Scientist: The target is a type II toxin-antitoxin system RelE/ParE family toxin from Gemmatimonadota: MKQARFQIRYEPEVTGFIAKLAKVPQKQVERDFEKLAGRGLKARPPLTGHIEGPIWELRSKVAGYGLYRIFYYRDGAASFHAFYPYHKKDNRLPNRVRVEVLGRYEQLTGKKP

The starting nanobody is: QVQLVESGGGSVQPGESLRLSCQASGRIFSLFAMAWYRQAPGKQRELVARIISFSLKEYGDSAWGRFTISRDNTRNTVYLQMTSLNVEDTAVYYCNGAVFVGPNPYDVEDYWGRGTQVTVSS

A model of the two together, with the target as the first chain:
């Protein structure tokens, strides 16, 4: 049975971030969002990773640029909400950023992760 | 600075399809997104579909599953393919283009077309 595509909604921080990327990483991030939409709940590493509670990340590794991480959560039966972009050439996720992501989730949803 | 011209509206019966077109001209390199909105009499304007950067797409709840946004970069044209139309889809459909006005991604300047009427009736 073919799974229906997921819709993805984007906070302005995410769309602004993507619009300002260099061409190569921009295309890769967009392709990876298309994969996420098509795979839905079947999306797996290395494309996605779990962060905490309802929060996941989309991972786009781009040679020469490092790892792009865009955090998202499921906000409907077939819908994701992408809400926090992060990129540094170092592939680590600093604890400060993790705290910011959790805080932003709570701000958007009114729920603790 | 940016001019948007819609076409393709008209009258159809329930269950039929229409394709709307929006041609952009002017400083189109500054657009980060293009969209279709609609407004029925007595209702607020609502998002139908948006295309961002190369190919990211968002849909409003009423459009998801029935409508498809697409773009032709060689003609600077964005399309809305509407299928399974019903009377609740009757509205003026507006093309929208968005430009950032500064570093804050929430600060956006919108450009609007004049709109094209879509009427779905028996």

Colleague: All the structures and binding effects we discuss are computed predictions, not measurements.

Scientist: Numbering sequentially along each chain, the first round changes the binder with F54Y and V101L. What happens?

Colleague: F54, in CDR2, rests against target Q26, K27 and E30, with a backbone hydrogen bond to E30. V101, in CDR3, has no steady contact. Predicted affinity increases, and both changes enter the current lead. Y54 keeps the backbone bond but stops packing against E30, L101 makes no lasting contact, and binder P105 leaves target E13. These contacts don't explain the gain, and neither change can take sole credit.

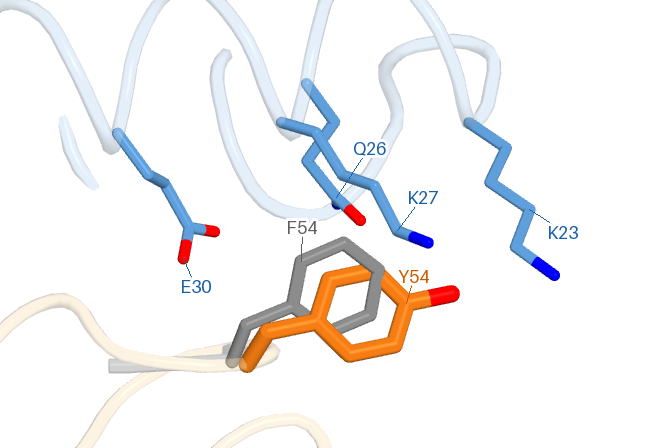
F54Y near target K23, Q26, K27 and E30, with the old side chain gray, the new one orange and target residues blue. Only one of the repeated predictions is pictured each time, with dashes for its possible hydrogen bonds; the text goes by what most predictions agree on, which may be fewer bonds.

Scientist: What about N104D in CDR3?

Colleague: Binder N104 has no steady partner on the target. Predicted affinity stays about level, so the change is not kept. The aspartate finds no partner either, though neighboring P105 regains target E13.

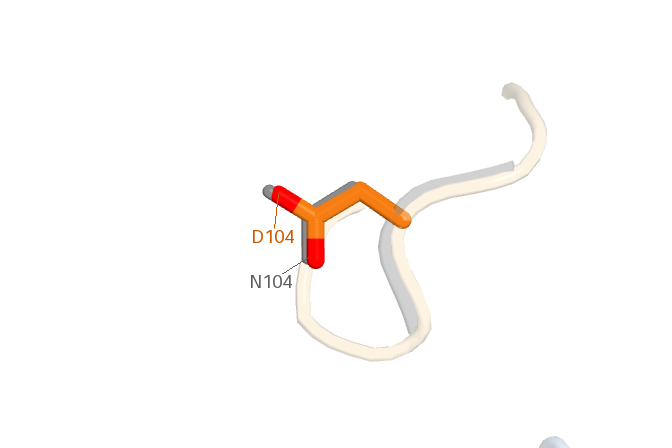
N104D, with no target residue close enough to draw.

Scientist: And S53L in CDR2?

Colleague: S53 hydrogen-bonds to target Q26 and E30. The modelled interaction gets stronger, and L53 joins the current lead. It lies against target I18 and A19, while binder Y54 gains a hydrogen bond to target K23 and packing against E30. Covering that nonpolar helical patch is probably worth more than the serine's bonds, which compete with water.

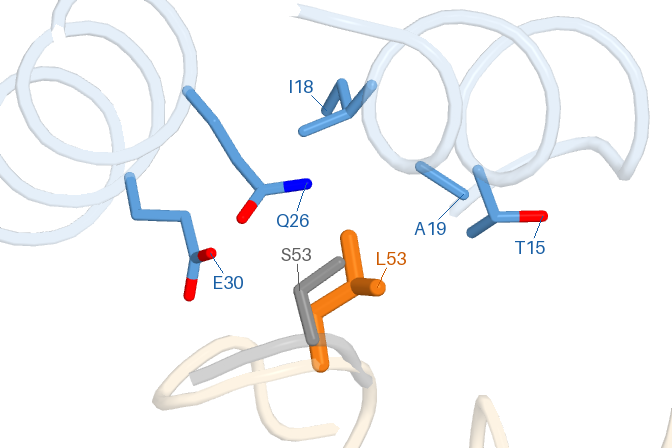
S53L beside target T15, I18, A19, Q26 and E30.

Scientist: How does I52L fare, next door?

Colleague: I52 touches target T15. Predicted affinity decreases sharply, so isoleucine stays. L52 contacts target I18 and E30 instead, binder L53 loses its nonpolar patch, and Y54 loses target K23. New contacts, including a backbone bond from binder K57 to target E34, don't compensate. Moving the side chain's branch point seems to reseat the whole loop.

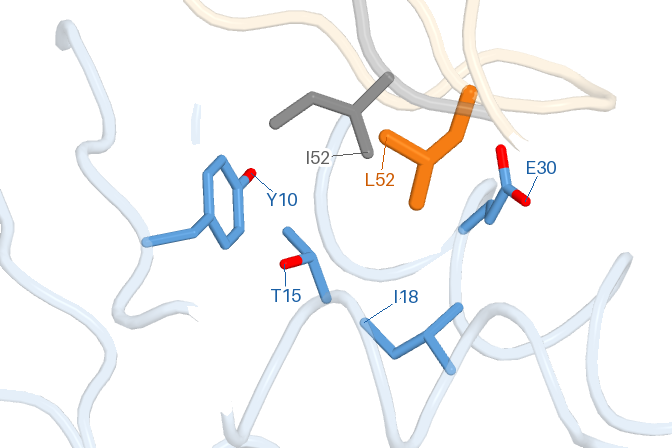
I52L with target Y10, T15, I18 and E30.

Scientist: What does L56Y do?

Colleague: L56, also in CDR2, sits among target Y10, E30 and F33. The change is expected to reduce affinity greatly and is dropped. Tyrosine keeps those neighbors, adds target I18 and V29, and hydrogen-bonds to the backbone of Q26 and E30. But binder Y54 loses its hold on target K23 and E30. The larger ring probably makes room at its neighbor's expense, so extra contacts need not mean a better fit.

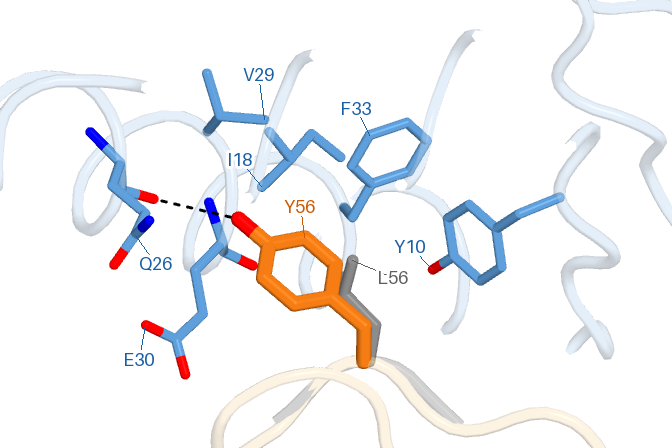
L56Y among target Y10, I18, Q26, V29, E30 and F33.

Scientist: Suppose E58L and Y106L come together?

Colleague: E58, in CDR2, lies along target R9 and Y10 and hydrogen-bonds to the Y10 backbone. Y106, in CDR3, hydrogen-bonds to target E11, E13 and R104 and leans on P12 and E13. The modelled interaction gets much weaker, and neither change is kept. L58 reaches only target Q7, and L106 has no steady contact. Leucine side chains cannot make those hydrogen bonds, a likely cause, though the two effects can't be separated.

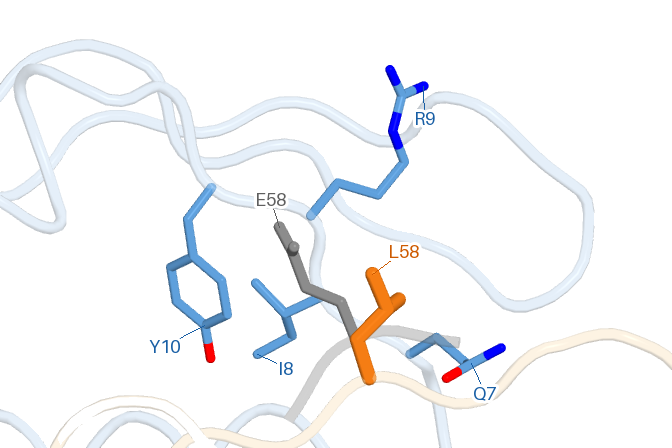
E58L beside target Q7, I8, R9 and Y10.

Scientist: What about L53N with Y106R?

Colleague: L53 covers target I18 and A19, and Y106 bonds to target E11, E13 and R104. There is a large decrease in predicted affinity, so the current lead stands. N53 bonds to target E30 but gives up I18. R106 forms a salt bridge with target E13, yet sits near the positive target R104. Charge repulsion and lost nonpolar packing may both contribute.

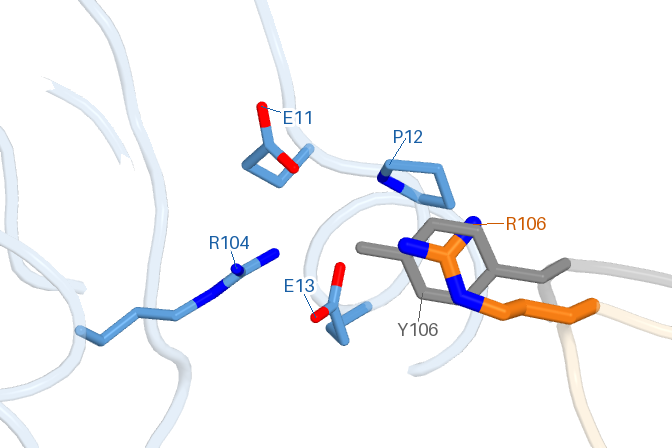
Y106R near target E11, P12, E13 and R104.

Scientist: How do L56I and K57V do?

Colleague: L56 contacts target Y10, E30 and F33, while K57 only grazes target I8 and Y10. The pair is expected to reduce affinity substantially and is set aside. V57 remains peripheral, while I56 gains target I18 but loses F33, and binder Y54 loses its bond to target K23. Isoleucine's shape may suit this site poorly, although K57V could also matter.

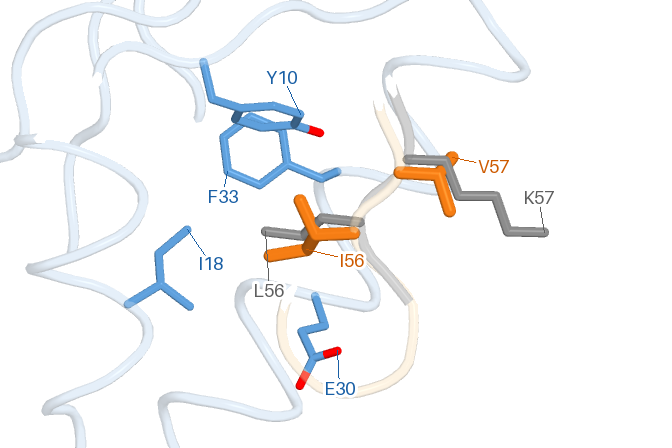
L56I and K57V with target Y10, I18, E30 and F33.

Scientist: And P105W with Y106W, in CDR3?

Colleague: Both old residues rest on target P12 and E13, and Y106 adds its hydrogen bonds. The modelled interaction gets weaker, so neither is replaced. W105 keeps proline's contacts, but W106 has no stable partner. That suggests an aromatic ring alone cannot stand in for tyrosine, though W105 may share the cost.

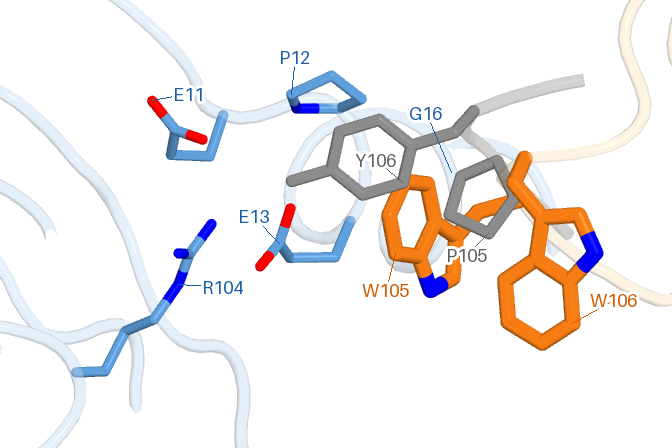
P105W and Y106W near target E11, P12, E13, G16 and R104.

Scientist: What happens with L56V alone?

Colleague: The leucine, again, touches target Y10, E30 and F33. Predicted affinity decreases steeply, and the current lead keeps L56. Valine holds Y10 and E30 but loses F33, and binder Y54's bond to target K23 disappears. Valine is probably too short. Together with the tyrosine and isoleucine results, this points to a site that needs leucine's reach and shape.

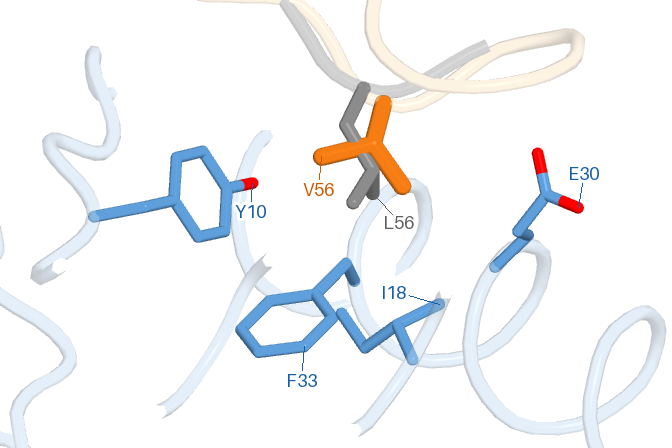
L56V beside target Y10, I18, E30 and F33.

Scientist: The next round pairs L53Y with Y54Q. What comes of it?

Colleague: L53 lies on target I18 and A19, while Y54 bonds to target K23 and rests against Q26 and E30. These changes are expected to reduce affinity and are not adopted. Y53 keeps the patch and adds hydrogen bonds to the backbone of target T15 and A19. Q54 retains only its backbone bond to target E30. Losing the ring at 54 may be the cost, or the added bulk at 53.

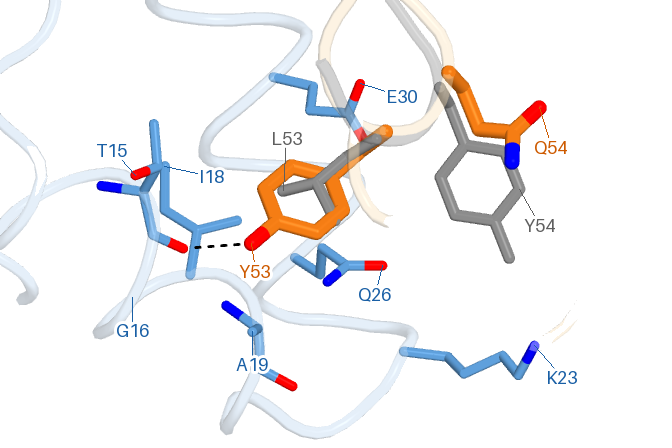
L53Y and Y54Q with target T15, G16, I18, A19, K23, Q26 and E30.

Scientist: What about I28T, over in CDR1?

Colleague: I28 makes no lasting contact with the target. The modelled interaction is essentially unchanged, and the current lead stays. T28 makes none either, so this position probably lies outside the interface.

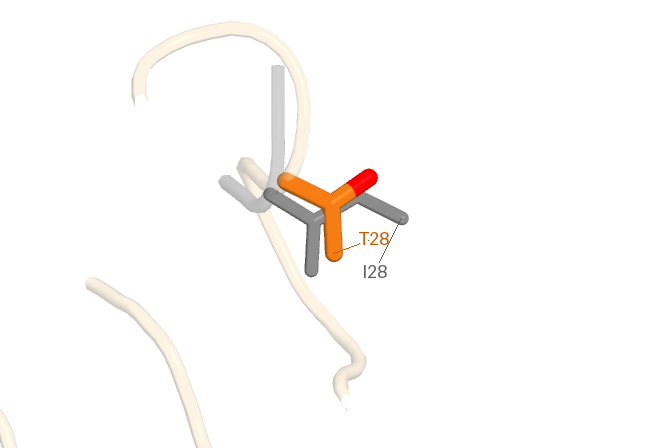
I28T, with no target residue near enough to show.

Scientist: And L53T together with E58Y?

Colleague: L53 touches target I18 and A19, and E58 holds target R9 and Y10. Predicted affinity decreases, so both changes are discarded. T53 trades target I18 for a hydrogen bond to E30, as asparagine does. Y58 lies against target Q7 and R9 without the bond to the Y10 backbone. Either loss could account for the result.

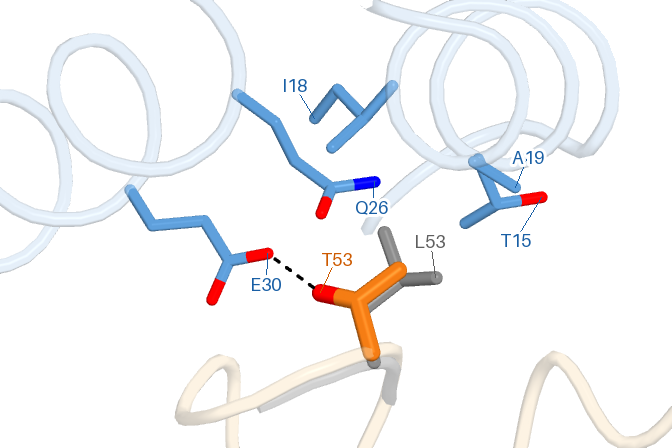
L53T near target T15, I18, A19, Q26 and E30.

Scientist: Y54F and Y59F each remove a hydroxyl from CDR2. What follows?

Colleague: Y54 bonds to target K23 and contacts Q26 and E30, while Y59 bonds through its backbone to target Q7. Predicted affinity is about the same, and the current lead keeps its tyrosines. F54 loses K23 and Q26 but still packs against E30, and both residues keep their backbone bonds. Neither hydroxyl appears essential.

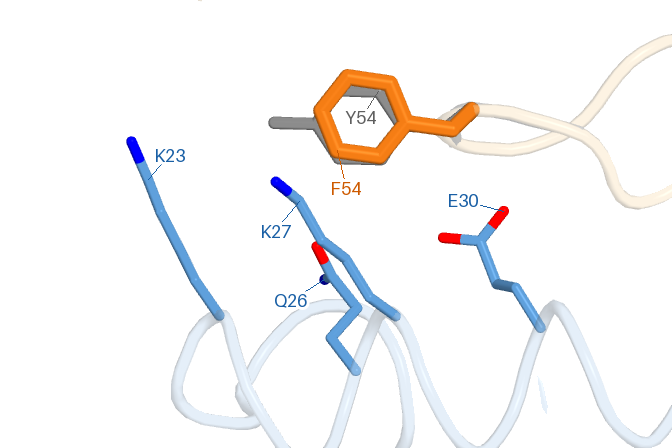
Y54F beside target K23, Q26, K27 and E30.

Scientist: How about L53Y with E58Q?

Colleague: L53 occupies the target's I18 and A19 patch, and E58 bonds to the target's Y10 backbone. The modelled interaction gets far weaker, and the pair is dropped. Y53 now touches target A19 and Q26, while Q58 merely brushes target Q7, I8 and Y10. Glutamine is about glutamate's size, so the carboxylate may be what matters, though its effect isn't isolated.

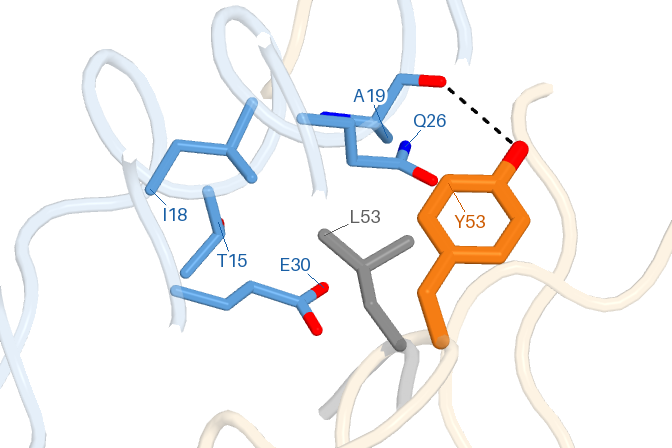
L53Y with target T15, I18, A19, Q26 and E30.

Scientist: What if Y54F accompanies L56Y?

Colleague: Y54 engages target K23, Q26 and E30, and L56 meets target Y10, E30 and F33. A large decrease in predicted affinity leaves the current lead in place. The binder can't be placed reliably, so there are no new contacts to interpret. L56Y is the likelier cause, given its result alone.

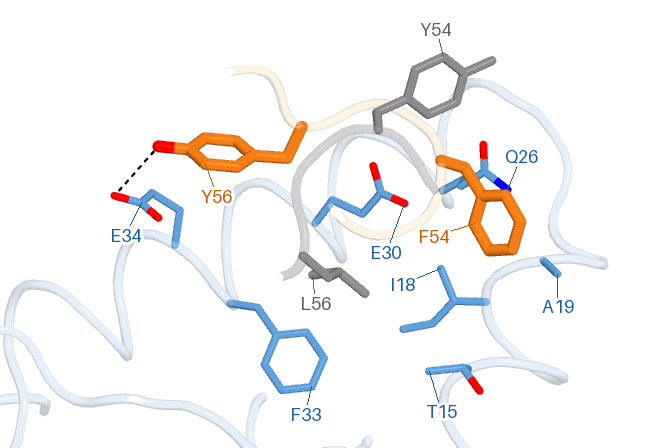
Y54F and L56Y with target T15, I18, A19, Q26, E30, F33 and E34.

Scientist: And I52R with Y59F?

Colleague: I52 rests on target T15, and Y59's backbone bonds to target Q7. This combination is expected to reduce affinity severely and is not carried forward. Its position on the target is uncertain. Since Y59F is tolerated in another pairing, I suspect the long, charged arginine fits poorly where isoleucine sits.

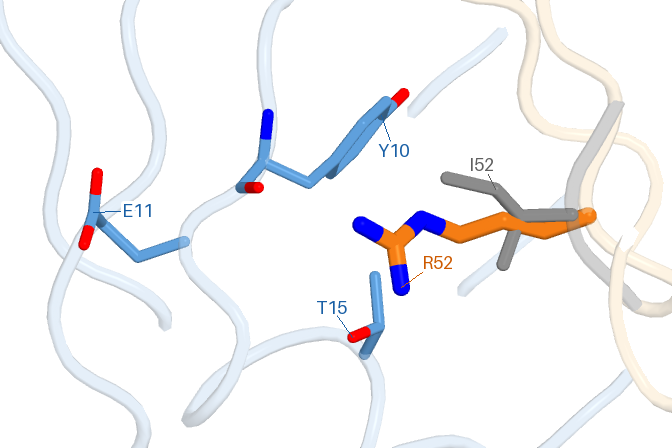
I52R, laid onto the earlier design's pose, with target Y10, E11 and T15.

Scientist: What do Y54F and G102S give?

Colleague: Y54 has its hydrogen bond to target K23, and G102, in CDR3, has no steady contact. Predicted affinity hardly moves, so neither change is kept. F54 preserves the packing against target Q26 and E30 and the backbone bond, while S102 finds no partner. Again the K23 bond looks dispensable.

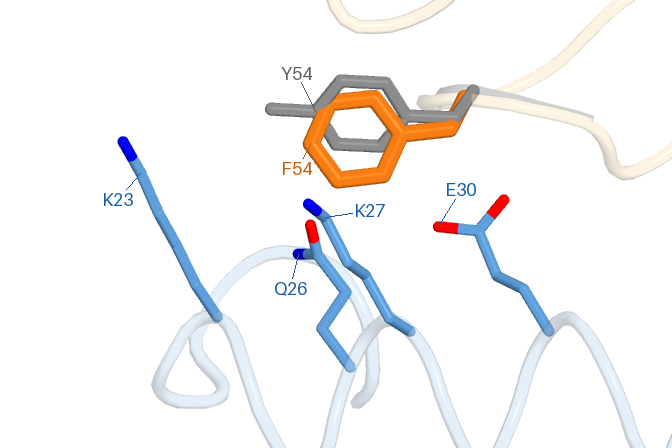
Y54F near target K23, Q26, K27 and E30.

Scientist: What about L56Y with Y106L?

Colleague: L56 sits against target Y10, E30 and F33, and Y106 bonds to target E11, E13 and R104. The modelled interaction gets much weaker, and the current lead is retained. No dependable arrangement of the complex emerges, but earlier rounds suggest crowding at 56 and lost hydrogen bonds at 106.

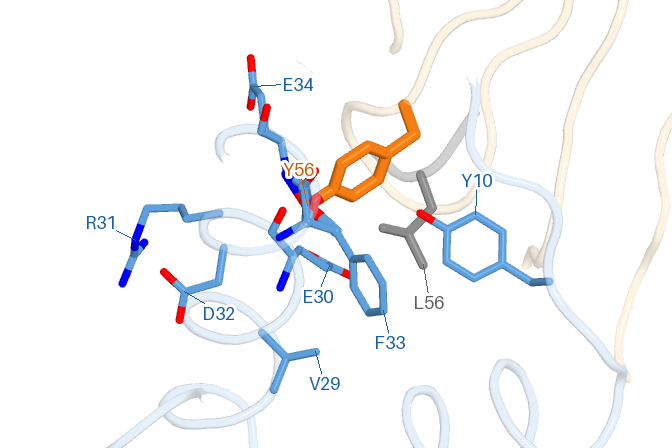
L56Y with target Y10, V29, E30, R31, D32, F33 and E34.

Scientist: Which design is best overall?

Colleague: The one carrying S53L, F54Y and V101L, which together are expected to enhance affinity greatly over the start. Its interface is confidently predicted, and its sequence is: QVQLVESGGGSVQPGESLRLSCQASGRIFSLFAMAWYRQAPGKQRELVARIILYSLKEYGDSAWGRFTISRDNTRNTVYLQMTSLNVEDTAVYYCNGAVFLGPNPYDVEDYWGRGTQVTVSS

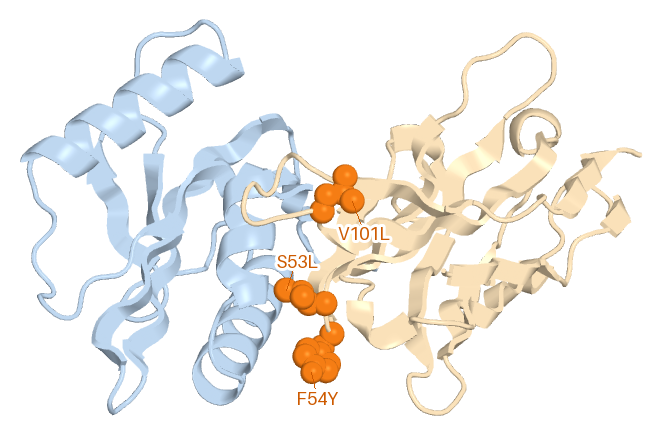
The whole final complex, with the target pale blue, the binder pale orange and side chains that differ from the start as orange spheres.

Scientist: So what does this target want from a binder?

Colleague: The predictions favor a closely fitted, largely nonpolar stretch of CDR2: isoleucine at 52 on target T15, leucine at 53 on target I18 and A19, and leucine at 56 reaching target Y10 and F33. Either tyrosine or phenylalanine serves at 54, where the backbone joins binder S55 in bonding to target E30.

They also favor glutamate at 58 for the target's Y10 backbone, and tyrosine at 106 for target E11, E13 and R104, though that evidence comes from paired changes. Binder W64, F100 and P105 add packing, while positions 28, 102 and 104 seem tolerant of the changes tried.

They argue against reshaping 52 or 56, even conservatively, trading nonpolar contact at 53 for a hydrogen bond, stripping the polar groups from 58 and 106, or placing a positive charge beside the target's R104.